# Swapping residues in a nanobody against a bacterial CoA-binding protein

Target sequence: MKIALFGASPRPDSLALKIQNHTISWNQTFLPINPKYEEIDGIKTYPDLTSLPEMPDLVVFMTNPQISLTLLDQVATKKVKKVWFQPGSFDDSVISKAETLGLKINTTHCILVAPQNLVEEFVNKD

Starting nanobody: DVQLQESGGGLVQAGGSLRLSCAASGSTVSDLWMGWWRQAPGKEREFVARITPGGSIKLADSVKGRFTISIDSAENTLALQMNRLKPEDTAVYYCFAQGDGLYWGQGTQVTVSS

Modelled complex:
Amino acid sequence: MKIALFGASPRPDSLALKIQNHTISWNQTFLPINPKYEEIDGIKTYPDLTSLPEMPDLVVFMTNPQISLTLLDQVATKKVKKVWFQPGSFDDSVISKAETLGLKINTTHCILVAPQNLVEEFVNKD
Amino acid sequence: DVQLQESGGGLVQAGGSLRLSCAASGSTVSDLWMGWWRQAPGKEREFVARITPGGSIKLADSVKGRFTISIDSAENTLALQMNRLKPEDTAVYYCFAQGDGLYWGQGTQVTVSS
């Protein structure tokens, strides 16, 4: 499973860094996205979704809702269908846009506490 | 795609040394952003060291002065020389590579006894 993260951050004790370390411990491909950084904990970081070297199976949002709303255009352009919103990354406008774009979304589970198999099931379900 | 296989782990006494190796296939190591992460029991995986295609090296603060990262272009391998090992260095060590994707090895166990 290939997981991209919008809002990746090198800040110690940040939820974004915890998500990076957590998903790496699953032995999954992790693709951090943040235009502010060239690397986070030795992992090469990408400025946007279109610059990724491979298509992700899942896009996770750790951005504020206003930024999340804008970034959904990149998700649609890259034809990624599965989106995981972390708590605080969405509002009604974000949800409405994601649904209009035909995306399958999670708004109910935090990836840090969700069992790995639940995330895999979400990604693999048609 | 890139495949990675670690070796060189084992049991060593505190103050000792180990050399980890990561064999790569599917790409040339000098073209890759490569490095090492580790995971101690009950902890999340943490960064140890990385080397870029341009030869730039970064080490975690906890291993600076003790660990050295290098490539061997002839063998197409990445190495981690670990000196003055401490019990706190006990972990599974994972090789990683970034090229047209991010790739991980299976890990090799390093155990440092007091």

The target is a CoA-binding protein, or possibly one domain of it, from the bacterial candidate phyla. Residues are numbered sequentially along each chain, not by an antibody scheme. All structures and effects described here come from computation, not from experiment.

The site on the target spans a helix (Asn21 to Ser25), strand residues around Thr29, a loop from Glu38 to Tyr46, and a loop carrying Pro53 and Glu54. The nanobody meets it with all three CDRs and with framework residues, including Trp37, Arg45, Phe47 and Trp104.

Each round makes one or two swaps in the parent sequence, meaning the best nanobody so far, and is judged against it.

## Round 1: Arg50Phe and Asp100Gly

In CDR2, Arg50 forms a salt bridge with target Glu39 and rests against target Gly42. In CDR3, Asp100 only grazes target Pro53 and Glu54. The variant is predicted to bind much worse, and the starting sequence stays.

No reliable complex emerges. Phenylalanine cannot pair with a carboxylate, so the missing salt bridge is the likelier cause, although the two swaps are not separated.

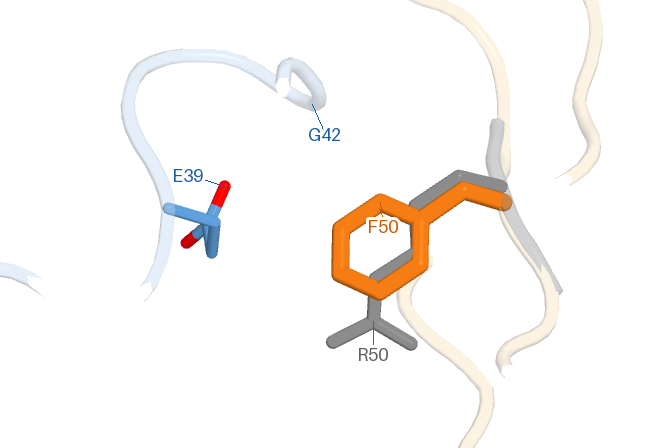
Arg50Phe near target Glu39 and Gly42, with the old side chain in gray, the new one in orange and target residues in blue. Dashes in these pictures mark polar contacts in a single prediction; the text follows the consensus of the predictions, so the two can differ.

## Round 2: Pro53Asp and Asp100Ser

The nanobody's Pro53, in CDR2, has no lasting contact with the target, while Asp100 brushes target Pro53 and Glu54. This pair is predicted to bind better and enters the parent sequence.

Neither new residue adds a contact. Nanobody Gln98 gains a hydrogen bond to target Tyr46, while Trp33 and Leu102 lose theirs to target Gly42 and Glu54, respectively. Removing a negative charge near target Glu54 may help, but either swap could be responsible.

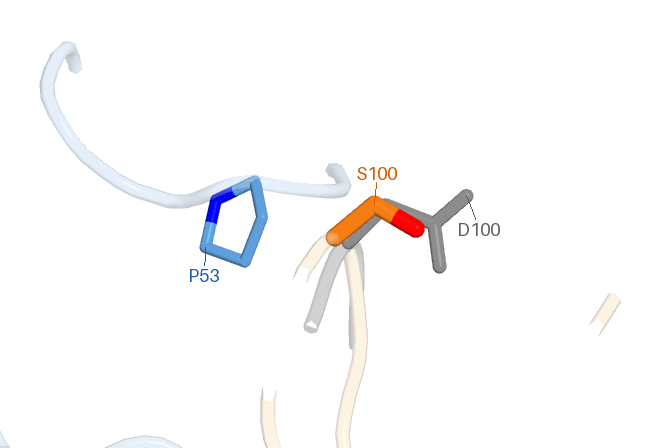
Asp100Ser beside target Pro53.

## Round 3: Phe96Tyr and Leu102Glu

Both positions lie in CDR3. Phe96 leans on target Ile43, and Leu102 lightly touches target Thr29, Phe30 and Glu54. Predicted binding is worse, so both swaps are dropped.

Tyr96 keeps the Ile43 contact. Glu102 lies against Thr29, hydrogen-bonds to the Phe30 backbone and bonds to Glu54 through its own backbone. Elsewhere, contacts are both gained and lost. Placing a carboxylate near target Glu54 may cost more than the new hydrogen bonds return.

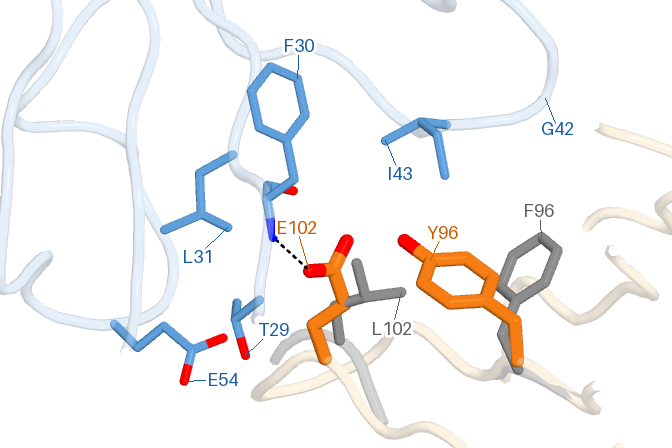
Leu102Glu and Phe96Tyr with target Thr29, Phe30, Leu31, Gly42, Ile43 and Glu54.

## Round 4: Gly54Pro

Gly54, in the nanobody's CDR2, makes no consistent contact with the target. With proline there, the nanobody is predicted to bind worse, and glycine stays.

Pro54 does not reach the target either, but framework Trp37 loses its contact with target Asn21. Local contacts do not explain the result; proline's restricted backbone may distort the loop.

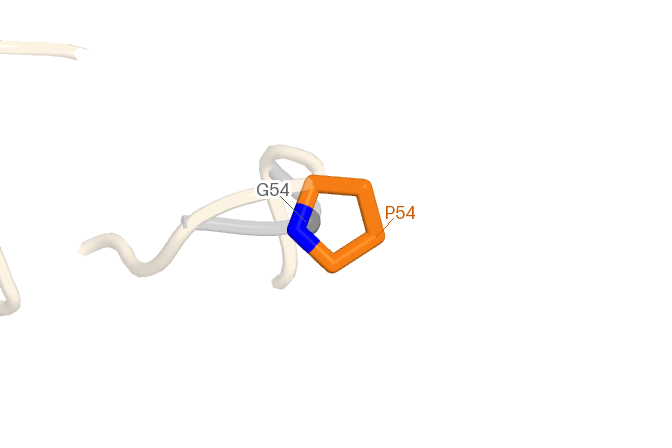
Gly54Pro, with no target residue close enough to be drawn.

## Round 5: Gly101Ala

Gly101 in CDR3 skims target Pro53 and Glu54. The alanine variant is predicted to bind worse and is discarded.

Ala101 touches the same residues just as lightly, and nanobody Trp37 again parts from target Asn21. The methyl group buys no extra packing, and the loop may need a backbone shape that glycine adopts more easily.

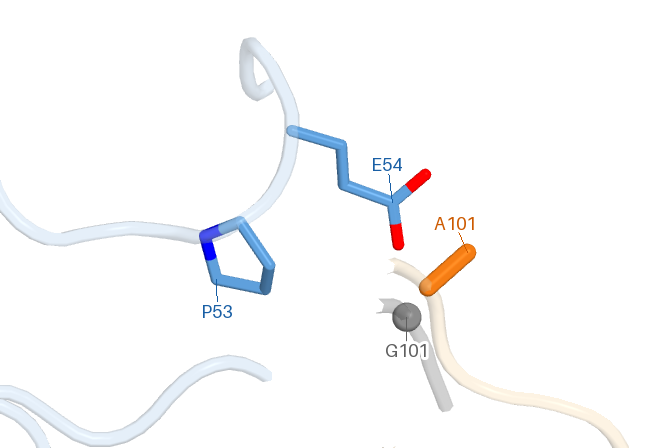
Gly101Ala beside target Pro53 and Glu54.

## Round 6: Trp33Glu and Arg50His

Trp33 in CDR1 lies across target Glu39, Gly42 and Lys44, while Arg50 holds the salt bridge to Glu39. The prediction is for far worse binding, leaving the parent sequence unchanged.

The model finds no convincing placement for this variant. Either swap could do the damage: glutamate replaces a broad ring with a negative charge near target Glu39, and histidine is shorter than arginine and mostly neutral.

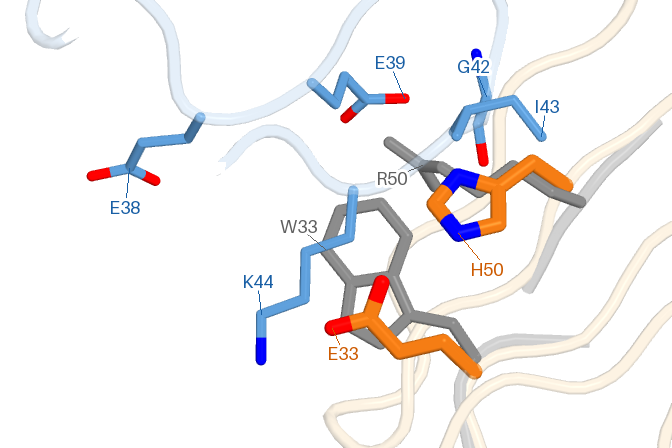
Trp33Glu and Arg50His laid onto the earlier design's pose, with target Glu38, Glu39, Gly42, Ile43 and Lys44.

## Round 7: Lys58Phe and Gly101His

Lys58 in CDR2 just reaches target Glu39, and Gly101 sits at the edge of target Pro53 and Glu54. Together the swaps are predicted to bind much worse, and neither is kept.

Again the binding position is uncertain. Such slight original contacts hardly explain so large a loss. Histidine may disrupt CDR3, or the charge of Lys58 may matter near the acidic target loop.

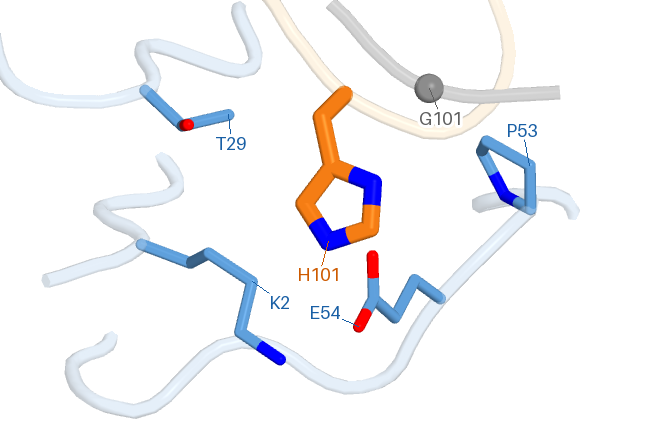
Gly101His with target Lys2, Thr29, Pro53 and Glu54.

## Round 8: Ile57Thr and Phe96Tyr

Ile57 in CDR2 has no regular partner on the target, and Phe96 rests on target Ile43. The resulting nanobody is predicted to bind better, so both swaps join the parent sequence.

Thr57 also stays clear of the target. Tyr96 retains the Ile43 contact and adds a hydrogen bond to the backbone of target Gly42. That bond, absent when tyrosine accompanied Glu102 in round 3, is a plausible source of the gain, though Thr57 may contribute.

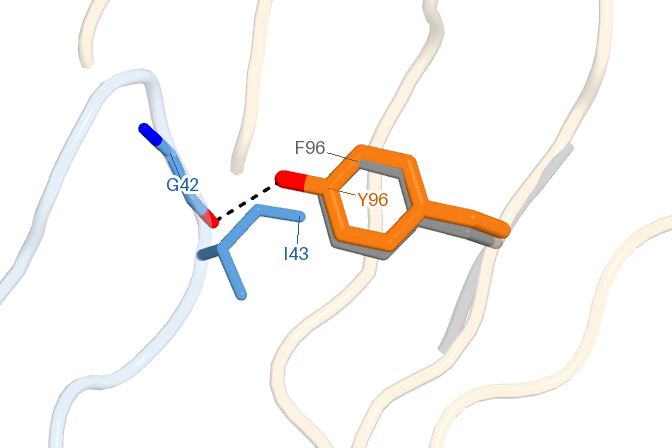
Phe96Tyr with target Gly42 and Ile43.

## Round 9: Tyr96Phe and Gly101Thr

Tyr96 engages target Gly42 and Ile43, whereas Gly101 makes only glancing contact with target Pro53 and Glu54. This combination is predicted to bind worse and is set aside.

Phe96 keeps the packing but loses the hydrogen bond. Thr101 presses against target Glu54, while neighboring Leu102 loses its backbone bond to target Thr29, and Arg45 gains one to target Ser25. Both the missing hydroxyl and an altered CDR3 could be at fault.

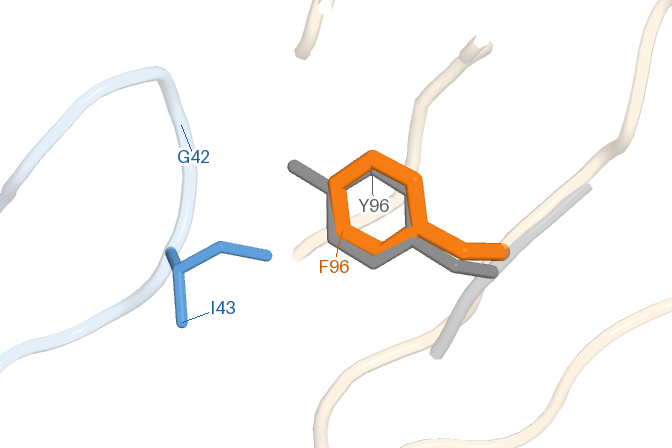
Tyr96Phe with target Gly42 and Ile43.

## Round 10: Thr52Asp and Tyr96Phe

Thr52 in CDR2 makes no sustained target contact; Tyr96 bonds to the target Gly42 backbone and touches Ile43. Predicted binding again comes out worse, and the parent sequence stands.

Asp52 finds no partner, and Phe96 holds only Ile43. The lost hydrogen bond is the visible change, although added negative charge facing an acidic site could also count.

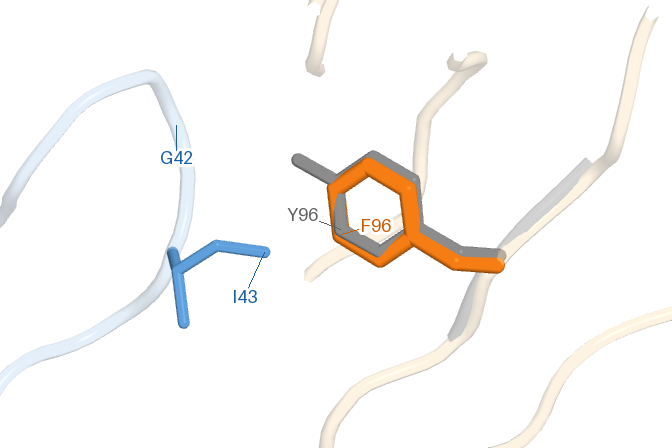
Tyr96Phe next to target Gly42 and Ile43.

## Round 11: Tyr96Thr and Leu102Pro

Tyr96 contacts target Gly42 and Ile43. In the current parent sequence, Leu102 nestles against target Thr29, Phe30 and Ile43, with a backbone hydrogen bond to Thr29. The variant is predicted to bind worse and goes no further.

Pro102 keeps the bond and contacts target Thr29, Phe30 and Leu31, but Thr96 falls out of touch with the target. Neither position now covers Ile43, which probably explains the loss.

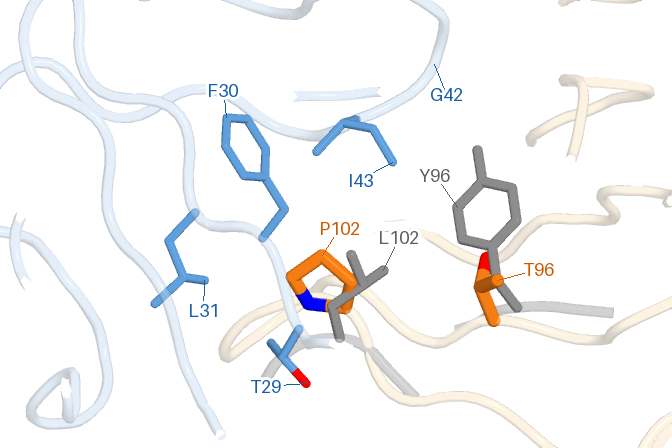
Leu102Pro and Tyr96Thr with target Thr29, Phe30, Leu31, Gly42 and Ile43.

## Round 12: Arg50Asn and Gln98Ala

Arg50 pairs with target Glu39. Gln98 in CDR3 lies along target Ile43 and Lys44, hydrogen-bonding to the Lys44 backbone and to Tyr46. Far worse binding is predicted, and the swaps are rejected.

The nanobody shifts position. Asn50 now bonds to target His109 and the Thr108 backbone, Ala98 touches target Cys110, and contacts with target Ile24, Thr29 and Ile43 are lost. Removing both polar anchors apparently leaves too little to hold the original arrangement.

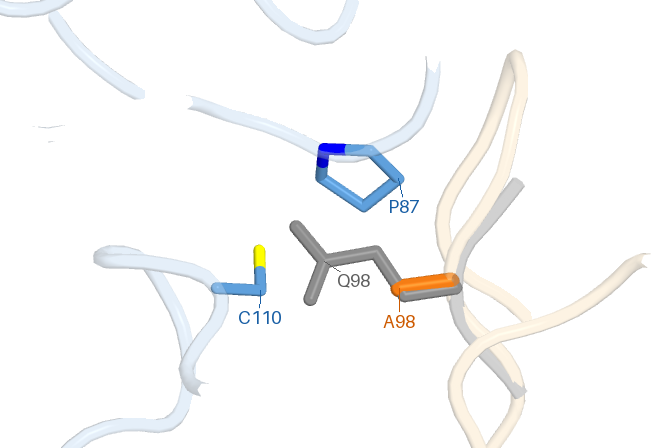
Gln98Ala with target Pro87 and Cys110, the old nanobody laid onto the new pose.

## Round 13: Ser100Gly and Tyr103Phe

In CDR3, Ser100 brushes target Pro53 and Glu54, and Tyr103 hydrogen-bonds to that glutamate. Predicted binding is essentially unchanged, so the parent sequence is retained.

Gly100 remains peripheral, and Phe103 loses contact with the target. The Tyr103 bond thus seems dispensable. Glycine's tolerance at position 100 also points to Arg50Phe as the main problem in round 1.

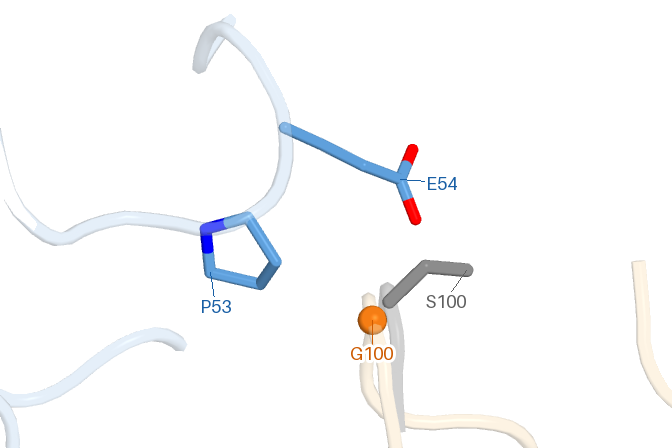
Ser100Gly beside target Pro53 and Glu54.

## Round 14: Arg50Lys and Leu102Phe

Arg50 contacts target Glu39 and Gly42, while Leu102 meets target Thr29, Phe30 and Ile43. This nanobody is predicted to bind much worse and is not carried forward.

It has no dependable modelled position. Lysine preserves the charge but lacks arginine's reach and flat, multiply hydrogen-bonding tip. This round alone cannot separate that deficit from the added bulk of Phe102.

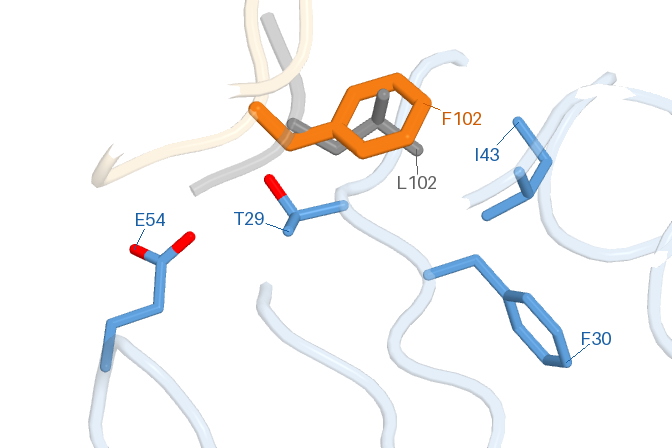
Leu102Phe with target Thr29, Phe30, Ile43 and Glu54.

## Round 15: Tyr96Phe and Ser100Asp

Tyr96 contacts target Gly42 and Ile43, and Ser100 grazes target Pro53 and Glu54. Restoring both starting residues gives worse predicted binding, so tyrosine and serine remain.

Phe96 lacks the Gly42 bond, Asp100 adds no contact, and nanobody Gln98 slips off target Ile43. The result fits both a useful hydroxyl at 96 and charge repulsion at 100, without isolating either.

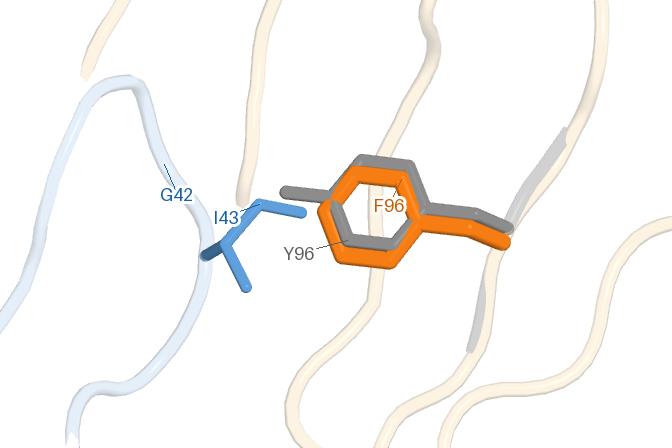
Tyr96Phe alongside target Gly42 and Ile43.

## Round 16: Leu102Phe and Tyr103Lys

Leu102 sits against target Thr29, Phe30 and Ile43, and Tyr103 bonds to target Glu54. The pair is predicted to bind about as well as the parent sequence, which stays in place.

Phe102 touches Thr29 and Ile43, and its backbone bonds to Glu54 instead of Thr29. Lys103 finds no stable partner. Nanobody Arg45 and Trp104 gain hydrogen bonds involving target Ser25 and Gln28, respectively. Phenylalanine can evidently fit, suggesting that Arg50Lys drove the loss in round 14.

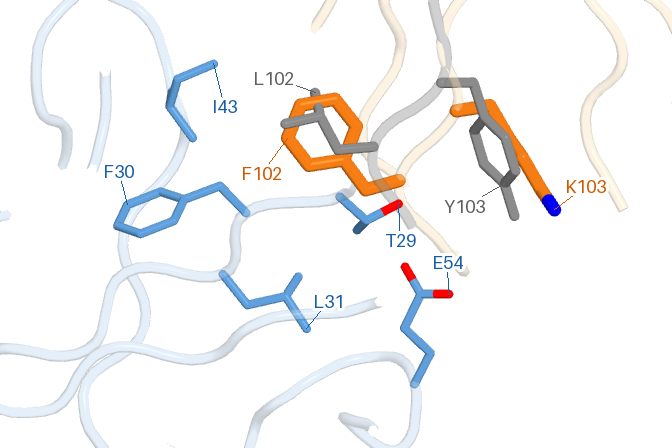
Leu102Phe and Tyr103Lys with target Thr29, Phe30, Leu31, Ile43 and Glu54.

## Round 17: Leu102Val

Leu102 contacts target Thr29, Phe30 and Ile43 and bonds through its backbone to Thr29. With valine instead, the nanobody is predicted to bind better, and the swap enters the parent sequence.

Val102 rests on Thr29 and makes a backbone hydrogen bond to target Glu54. Nanobody Trp33 gains contact with target Ile43 and a bond to the Gly42 backbone. Framework Glu44 meets target Ser25, while Trp37 leaves target Asp41. The gain belongs to this single swap; perhaps the compact side chain lets the surrounding interface settle more closely.

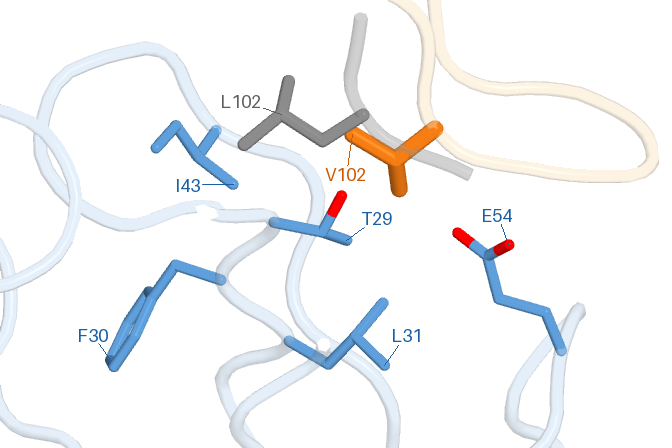
Leu102Val with target Thr29, Phe30, Leu31, Ile43 and Glu54.

## Round 18: Gly54Pro and Gly101Ala

Nanobody Gly54 lies away from the target, and Gly101 skims target Pro53 and Glu54. Combined, the swaps are predicted to bind worse, and both glycines stay.

Neither new side chain adds a contact, although nanobody Glu44 gains a hydrogen bond to target His22. Each swap was also unfavorable alone, consistent with a cost in loop shape.

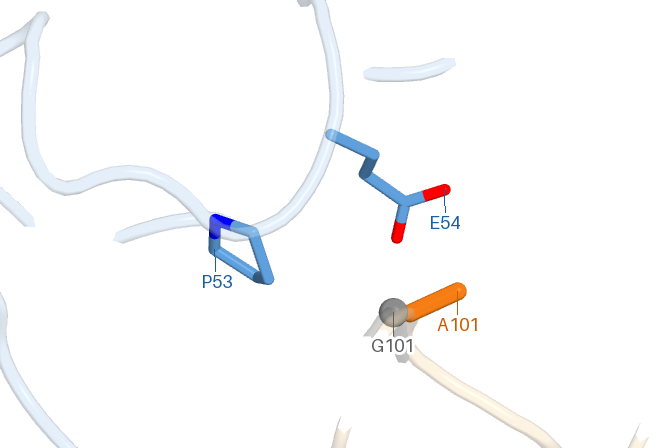
Gly101Ala next to target Pro53 and Glu54.

## The final design: Pro53Asp, Ile57Thr, Phe96Tyr, Asp100Ser and Leu102Val

The best design comes from round 17: DVQLQESGGGLVQAGGSLRLSCAASGSTVSDLWMGWWRQAPGKEREFVARITDGGSTKLADSVKGRFTISIDSAENTLALQMNRLKPEDTAVYYCYAQGSGVYWGQGTQVTVSS

It is predicted to bind much better than the starting nanobody, though its modelled interface is only moderately confident.

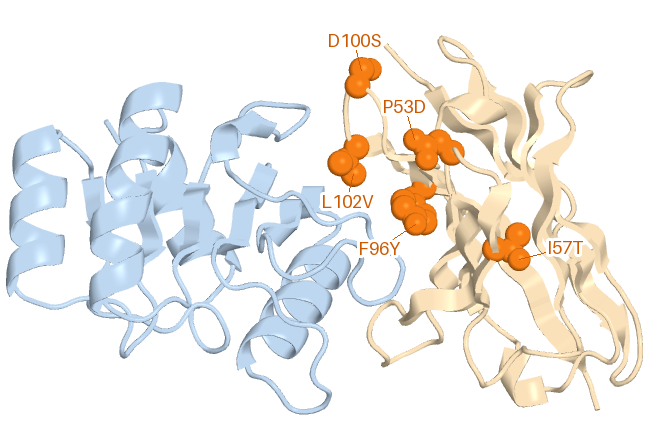
The whole final complex, with the target in pale blue, the nanobody in pale orange and side chains that differ from the start as orange spheres.

## What this target wants from a binder

The predictions favor a firm hold on the target loop from Glu39 to Tyr46. On the nanobody, that means arginine at 50 to pair with target Glu39, a broad aromatic at 33, and glutamine at 98 to hydrogen-bond with target Lys44 and Tyr46. Every replacement of Arg50, even lysine, accompanies a large predicted loss, though always alongside another swap. Framework Trp37 and Phe47 also cover this loop, while Glu44, Arg45 and Trp104 meet the target helix; these go untested.

In CDR3, the predictions favor compact, hydrophobic valine at 102, against target Thr29, and a small neutral residue at 100. Tyrosine is preferred at 96, with some doubt: it is never tested alone, and its contacts are not among the steady ones in the final model. Position 103 appears tolerant, and the contributions of nanobody Asp53 and Thr57 remain unresolved.

The changes to avoid are replacing Arg50 or the nanobody's glycines at 54 and 101 and, more tentatively, placing acidic side chains near target Glu39 or Glu54. An added contact is no guarantee of better predicted binding, because its value depends on what happens across the rest of the interface.